Designing a minibinder for Disease resistance RPP13-like protein 1

A tryptophan near the start of the target chain marks the edge of a site made of loops and short strands. The target is Disease resistance RPP13-like protein 1 from Morella rubra, possibly a single domain of it, and the binder has 66 residues. Every structure and outcome here is a computer prediction, with nothing measured in a lab.

Target sequence: MGWGLENLPSLSELEFGGKSEDVKSFPEAMFLPNSLTRLTISDFPSMESLDNKGLRHLTSLRYLDIFRCPMFKFLPEEGLPASLRYLEINGCPLLEKQLKRRKGKEWCKIAHIPSIRIGGELIWTI

Starting binder: LYFRVRAGEPDVELAIRIIARFLRRMQPGEGVYRRVIRDGDEPPVLNVVTASDIEHPELYEPVEVD

Modelled complex:
């Protein structure tokens, strides 16, 4: 277990970004607090997925944004938090291709989210 | 590499310390910097690892990493 952000009860928004080829997932050794309402991941050329362990306890997460991650192709196998109200994915062509069919394994992970924007297209699931 | 965070005090300062250790481990040859918070600003934290991520150097200060 690494020391992380999990004991910061007022941490509400977090963006992690940069153009580092070395970052392939997030956050492997950094635990996020359950107070987090917004998470944004940006500009990672080699990131393929989010760390499954880092997301399962985010019971307050309402917004998830994934921007300009061209190799990003898998959402967590455990799915996304049920609290999530808004999902935006843009600049992630591999994941966008799977999700725009509105069916299949990756789509089932987000079908519970009321408001989804994929590649500029707004999708209301309710 | 950068982080932006929104938190109430004192969580901001502790978050900066944790993030700075993470960034130093990820990129050991890079300096770690934080944005200086001015009166009236909302308190985001921006940790910038390289000079190319610093657009306004007067708004940043080094972060000591232990």
């Amino acid at each position: 277990m690494g020391w992380g952000l999990e004991n910061l009860p007022s941490l509400s928004e977090l963006e992690f970004g940069g153009k580092s080829e070395d970052v392939k997932s997030f956050p492997e050794a950094m635990f996020l607090p359950n107070s987090l309402t917004r998470l944004t991941i940006s500009d990672f050329p080699s990131m393929e997925s989010l760390d499954n362990k880092g997301l399962r306890h985010l019971t307050s997460l309402r917004y998830l944004d994934i921007f300009r991650c061209p190799m990003f192709k898998f959402l967590p196998e455990e799915g996304l938090p049920a609290s999530l109200r808004y999902l935006e994915i843009n600049g992630c062509p591999l994941l966008e291709k799977q999700l725009k069919r509105r069916k299949g394994k990756e789509w089932c992970k987000i079908a519970h989210i009321p408001s989804i924007r994929i590649g500029g297209e707004l999708i209301w699931t309710i | 590499l950068y982080f932006r965070v929104r938190a109430g005090e004192p969580d901001v300062e502790l978050a900066i310390r944790i993030i700075a250790r993470f960034l130093r481990r990820m990129q050991p040859g890079e300096g770690v910097y934080r944005r200086v918070i001015r009166d009236g600003d909302e308190p985001p934290v921006l940790n910038v690892v390289t000079a190319s991520d610093i657009e306004h150097p007067e708004l940043y200060e080094p972060v000591e990493v232990d």

The binder's first strand pairs with the target strand running from S12 to G17, and its first helix lies alongside. Each step makes several substitutions in the best design so far and is compared with it. Target residues are always called such, and all others are the binder's.

1. Will Y2V, F3Y, D11S and I18L let the binder engage the target more strongly? Y2 hydrogen-bonds to target E15, F3 rests on target L14, F16, F26 and M30, D11 bonds to target S10, and I18 touches target G4 and L5. No, binding is predicted to be far weaker. No reliable pose emerges, although a hydroxyl at position 3 may sit poorly among such oily neighbours.

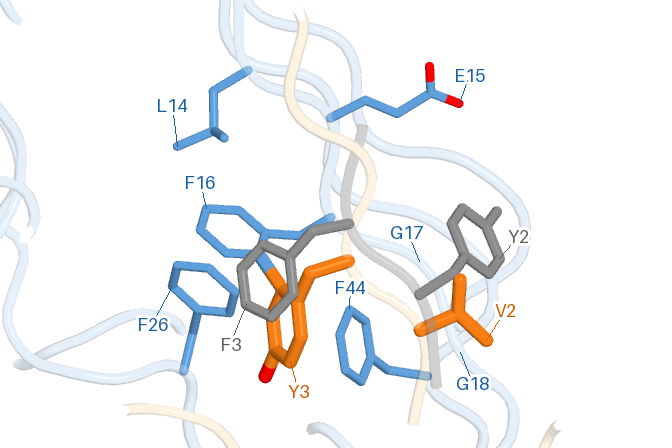
Y2V and F3Y near target L14, E15 and F16, with old side chains in gray, new ones in orange and target residues in blue. Throughout, dashed lines are the polar contacts of just the one model drawn; the description keeps to bonds found in a majority of the models.

2. Are V5S, I18N and F22K favourable for binding? V5 lies against target L11 and L14, I18 against target G4 and L5, and F22 against target F16 and M30. No, the prediction is very unfavourable. The binder finds no convincing placement, plausibly because polar groups are costly to bury where nonpolar ones used to fit.

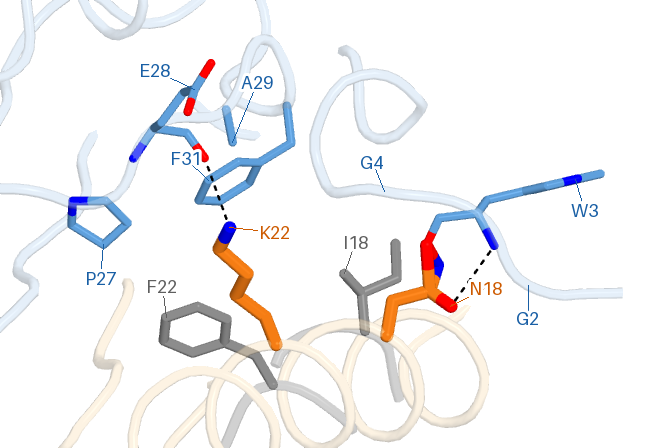
I18N and F22K near target W3, G4 and F31.

3. How do L1Q, Y2Q, R4M and D11E affect the favourability of binding? L1 touches target F16, S20, V23 and F44, Y2 and R4 both bond to target E15, and D11 holds target S10. Predicted favourability falls steeply. There is no trustworthy pose, but lost nonpolar contact at position 1 and the lost R4 salt bridge are possible causes.

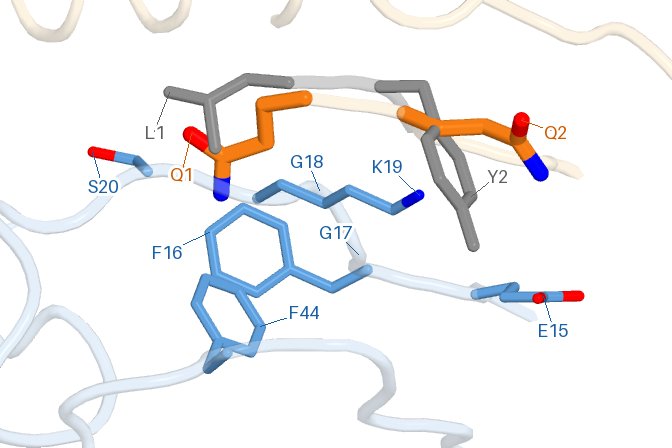
L1Q and Y2Q near target E15, F16 and F44.

4. How do A7L, D11E and Q27R alter the interaction? A7 touches target L11, D11 meets target L8 and S10, and Q27 only grazes target S20. The modelled interaction is greatly enhanced, and all three substitutions are carried forward. L7 stays on target L11, while E11 keeps the hydrogen bonds to target S10 and also reaches target P9. R27 hydrogen-bonds to target S20 and forms a salt bridge with target D22. Longer side chains seem to secure both ends of the site, though their shares cannot be separated.

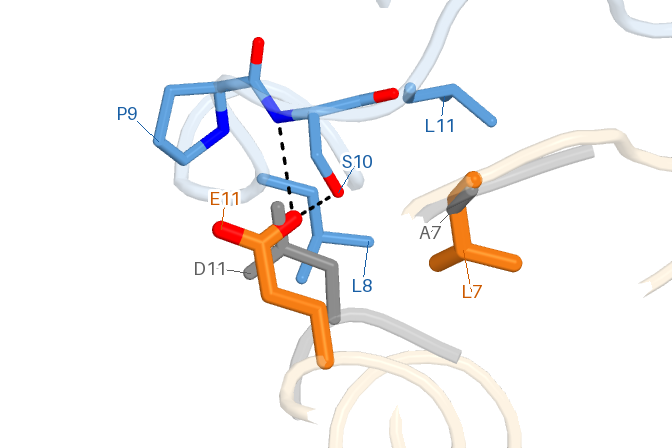
D11E and A7L beside target L8, P9, S10 and L11.

5. Is the variant with Y2V, F22M, D53T and E55S better, worse or tied? Y2 now bonds to target E15 and D43, F22 contacts target F16, F26 and F31, and D53 and E55 skim target K19. It is a predicted tie, so the best design so far stands. V2 keeps only the backbone bond to target G17, M22 brushes target M30, and T53 and S55 make no lasting contact. Unchanged M26 moves onto target F16, perhaps compensating. The tyrosine side chain looks dispensable.

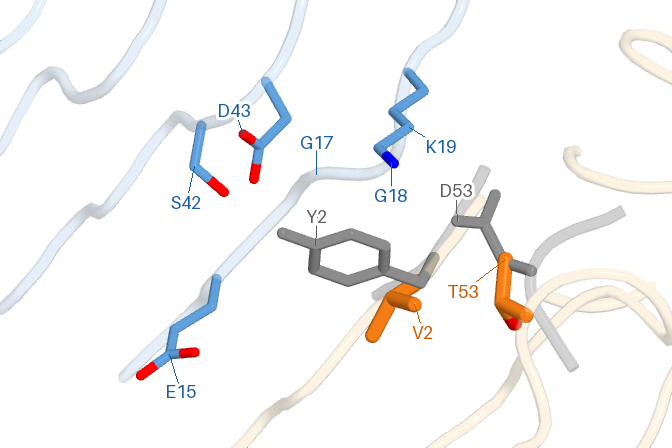
Y2V and D53T near target E15, G17, K19 and D43.

6. Will L1E, Y2I, R6L and R27N strengthen binding? L1 sits on target F16 and F44, Y2 bonds to target E15 and D43, and R6 and R27 form salt bridges with target E13 and D22, respectively. No, much weaker binding is expected. No dependable pose is found. Removing those positive charges and adding a negative one probably suits this acidic stretch of the target badly.

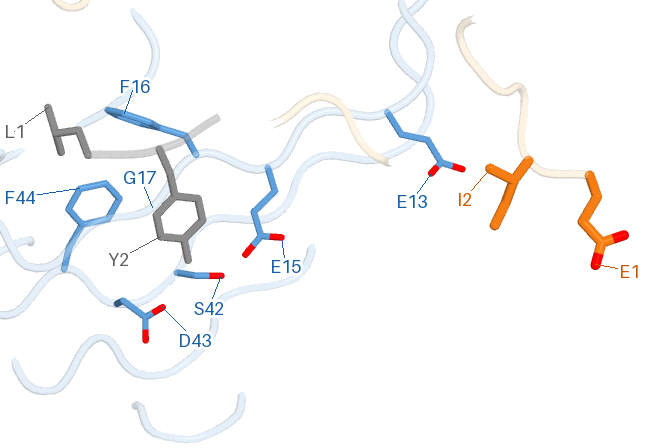
Y2I and L1E, laid onto the earlier design's pose, near target E15, F16 and F44.

7. Would Y2N, F3V and L7N be a favourable change? Y2 lies along target E15, G17 and G18, F3 covers target L14 and F16, and L7 meets target L11. No, they are computed to be strongly unfavourable. N2 keeps the backbone bond to target G17, but V3 reaches only target F16, and N7 trades target L11 for a hydrogen bond to target S12. R6 loses its backbone bonds to that serine. Reduced nonpolar contact may loosen the strand pairing.

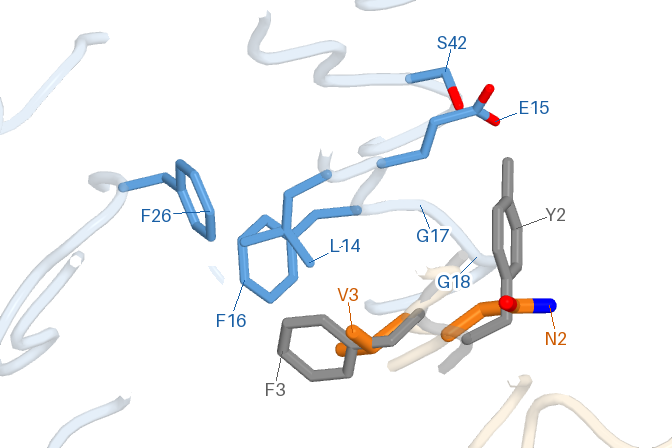
Y2N and F3V near target L14, E15, F16 and G17.

8. What happens to the favourability of binding with L1I, R6N, E11D and R21L? L1 touches target F16 and F44, R6 pairs with target E13, E11 spans target L8 to S10, and R21 grazes target W3. It drops sharply in the prediction. I1 swaps target F44 for target S20, D11 keeps its hydrogen bonds but packs only against target L8, and L21 has no stable contact. N6 preserves the backbone bonds without the salt bridge, so charge and reach may both matter.

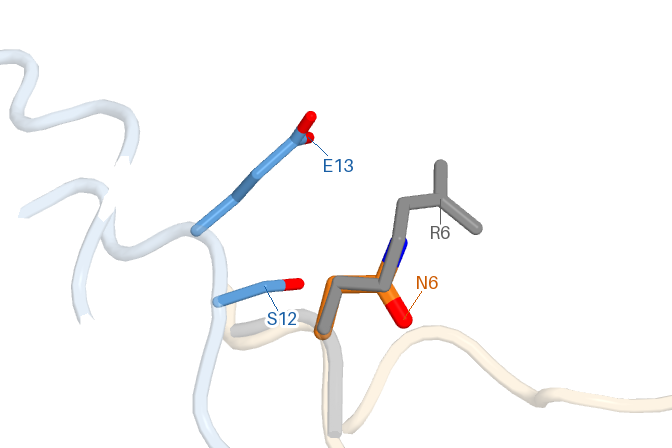
R6N beside target S12 and E13.

9. What do L1P, Y2K, G8R and I18L do to the interaction? L1 rests on target F16 and F44, Y2 bonds to target E15 and D43, the G8 backbone bonds to target S10, and I18 touches target G4, L5 and L8. The predicted interaction is diminished. P1 only skims the surface, and K2 retains just its backbone bond. R8 still holds target S10, and L18 contacts target W3, L5 and L8. Poorer packing at the start of the strand is a likely cost.

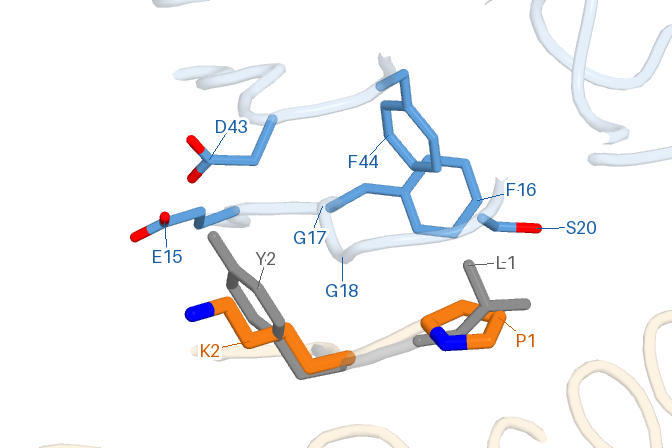
Y2K and L1P near target E15, F16, G17 and F44.

10. Do F3Y, L14R and F22R come out better, worse or level? F3 contacts target L14 and F16, binder L14 touches target L8, and F22 lies on target F16, F26 and F31. They come out worse in the prediction. Y3 and R14 keep the old partners, but R22 leaves the aromatic cluster and merely brushes target W3. This hydrophobic face probably offers polar groups little in return for shedding water.

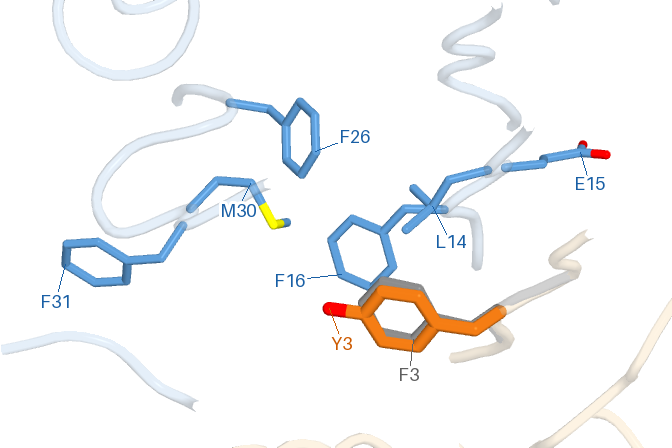
F3Y among target L14, F16, F26 and M30.

11. Will L1M, F3M, R34L and I54L help the binder engage more strongly? L1 touches target F16 and F44, F3 touches target L14 and F16, and R34 and I54 make no regular contact. Yes, stronger binding is predicted, and all four substitutions are carried forward. M1 keeps only target F16, while M3 adds target L5 and M30 to the old partners, and L7 gains target L8. L34 and L54 stay clear of the target. Flexible methionine may fit the patch at position 3 more fully than a ring, although it is not tested alone.

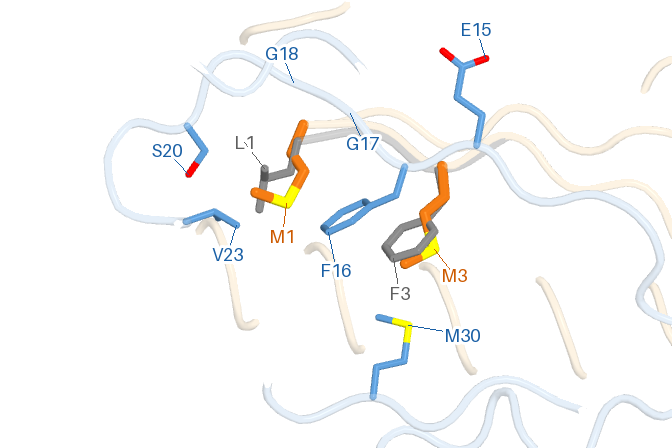
F3M and L1M near target F16, V23 and M30.

12. Are L7F, E11Q and F22L good for binding? L7 sits on target L8 and L11, E11 bonds to the backbone and side chain of target S10, and F22 now touches target W3, F16 and M30. No, they are predicted to be very unfavourable. F7 keeps its partners, L22 contacts target W3 and L5, and Q11 loses the hydrogen bonds. A neutral amide is a weaker acceptor than a carboxylate, which may explain the looser hold on this loop.

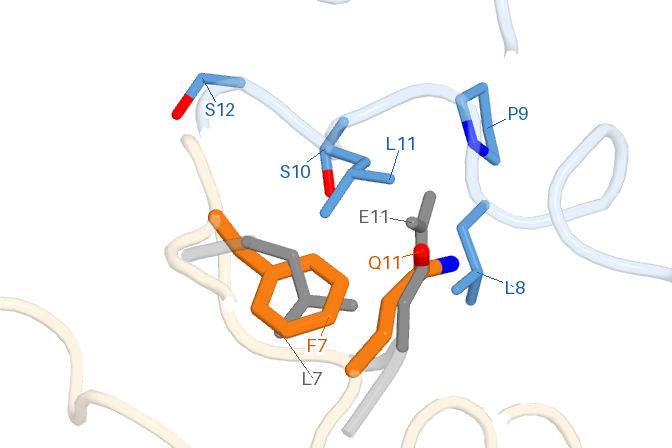
E11Q and L7F beside target L8, S10 and L11.

13. How is the favourability of binding affected by L7D, G8R and R27H? L7 contacts target L8 and L11, G8 bonds to target S10, and R27 holds target S20 and D22. Computed favourability goes far down. D7 and R8 hardly reach the target, and H27 bonds to target E21 instead of its old partners. Losing nonpolar cover at one end and a salt bridge at the other plausibly weakens the whole fit.

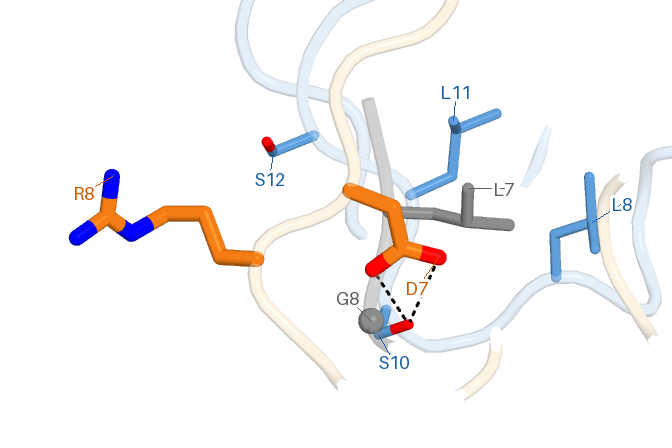
L7D and G8R near target L8, S10, L11 and S12.

14. How do Y2M, R4K and D53L change the interaction? Y2 hydrogen-bonds to target E15 and D43, R4 now bonds to target E15 only through its backbone, and D53 grazes target G18 and K19. The modelled interaction is essentially unaltered, and the substitutions are not kept. M2 leans on target E15 and L53 on target G18. Both M2 and K4 preserve the backbone pairing, which seems to count for more than these particular side chains.

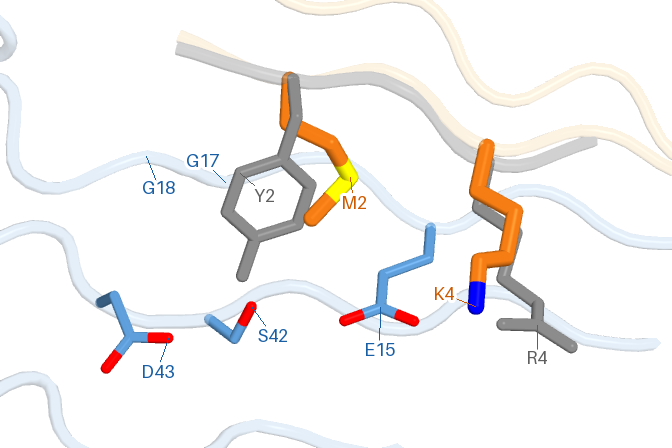
Y2M and R4K near target E15, G17 and D43.

15. Is the G8F, E11Y and D53E variant better, worse or a tie? G8 and E11 both bond to target S10, while D53 skims target G18 and K19. It is predicted to be far worse. F8 has no consistent contact, Y11 touches only target P9, and E53 remains peripheral. R6 also loses its backbone bonds to target S12. Bulky rings apparently cannot reproduce the close polar fit around target S10.

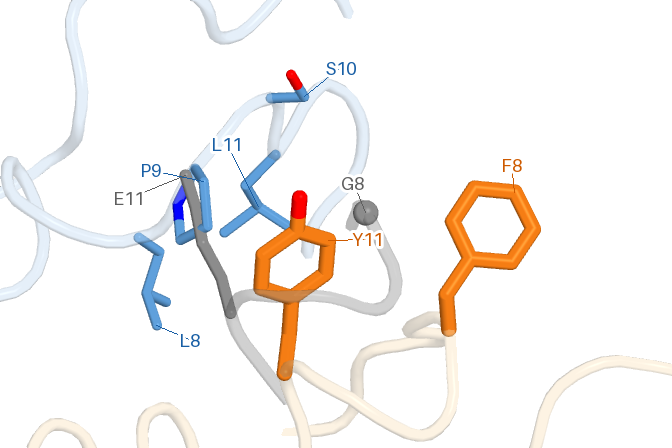
E11Y and G8F beside target L8, P9 and S10.

16. Will R4Y, L14I and A15H tighten binding? The R4 backbone pairs with target E15, and binder L14 and A15 both touch target L8. No, binding is expected to be much weaker. Y4 keeps the pairing, I14 shifts to target P9, and H15 contacts target L8 to S10, hydrogen-bonding to the serine. However, M3 loses target L14 and M30, which suggests that the larger residue at position 15 displaces the binder.

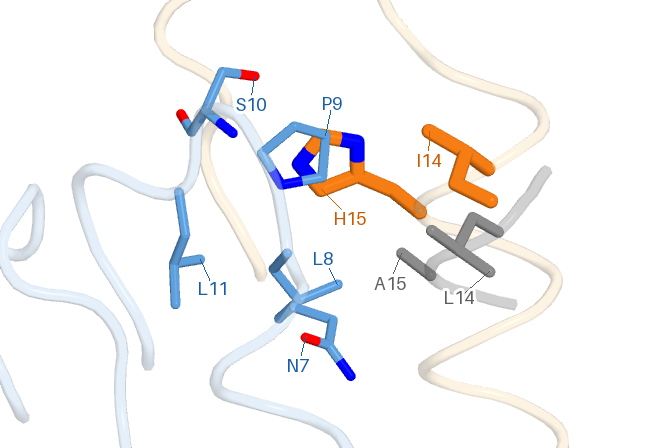
A15H and L14I beside target L8, P9 and S10.

17. Would M3Y, E11P and L14I favour binding? M3 lies among target L5, L14, F16 and M30, E11 bonds to target S10, and binder L14 touches target L8. No, the prediction is strongly unfavourable. No credible pose results. Proline removes the carboxylate and may distort the helix, while tyrosine again brings a hydroxyl to a nonpolar patch.

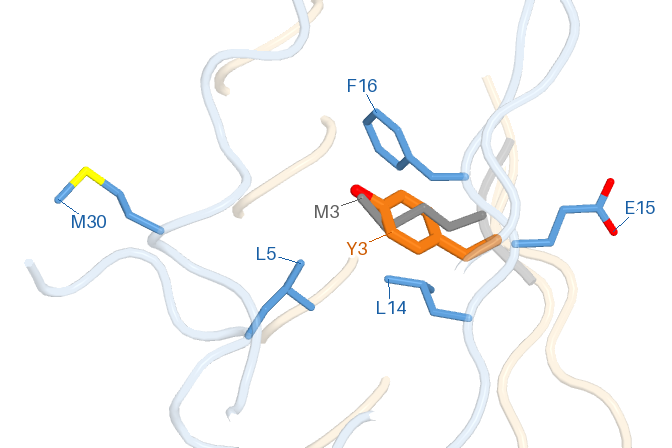
M3Y among target L5, L14, F16 and M30.

The best design overall comes from step 11 and carries L1M, F3M, A7L, D11E, Q27R, R34L and I54L. It is predicted to bind far better than the starting binder, with a confidently modelled interface.

Final binder: MYMRVRLGEPEVELAIRIIARFLRRMRPGEGVYLRVIRDGDEPPVLNVVTASDLEHPELYEPVEVD

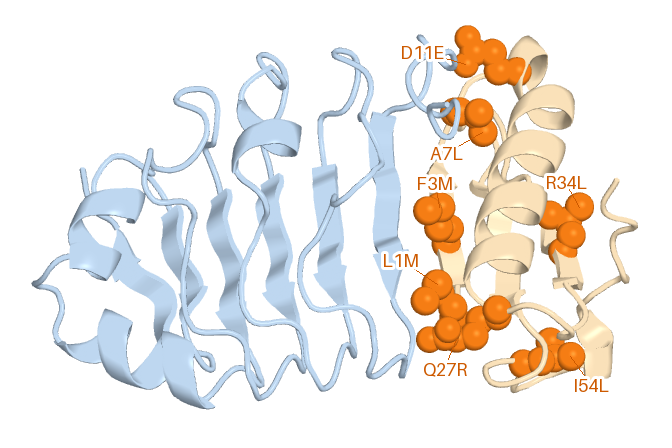
The whole final complex, with the target in pale blue, the binder in pale orange and the side chains that differ from the start as orange spheres.

What does this target want from a binder? The predictions favour a strand whose backbone at positions 2, 4 and 6 pairs with target G17, E15, E13 and S12, with some freedom in the side chains at 2 and 4. Beside it they favour nonpolar residues: methionine at 1 and 3 against target F16, valine at 5 and leucine at 7 against target L11, and L14, I18 and F22 over the patch that includes target W3, L5, L8 and M30. The preferred polar anchors are glutamate at 11 and the G8 backbone for target S10, arginine at 6 for target E13, and arginine at 27 for target S20 and D22.

Since substitutions always come in groups, advice on any single position is an inference. The predictions argue against polar or charged groups on the hydrophobic face, bulky residues at 8 or 15, and giving up the carboxylate at 11 or the arginines at 6 and 27.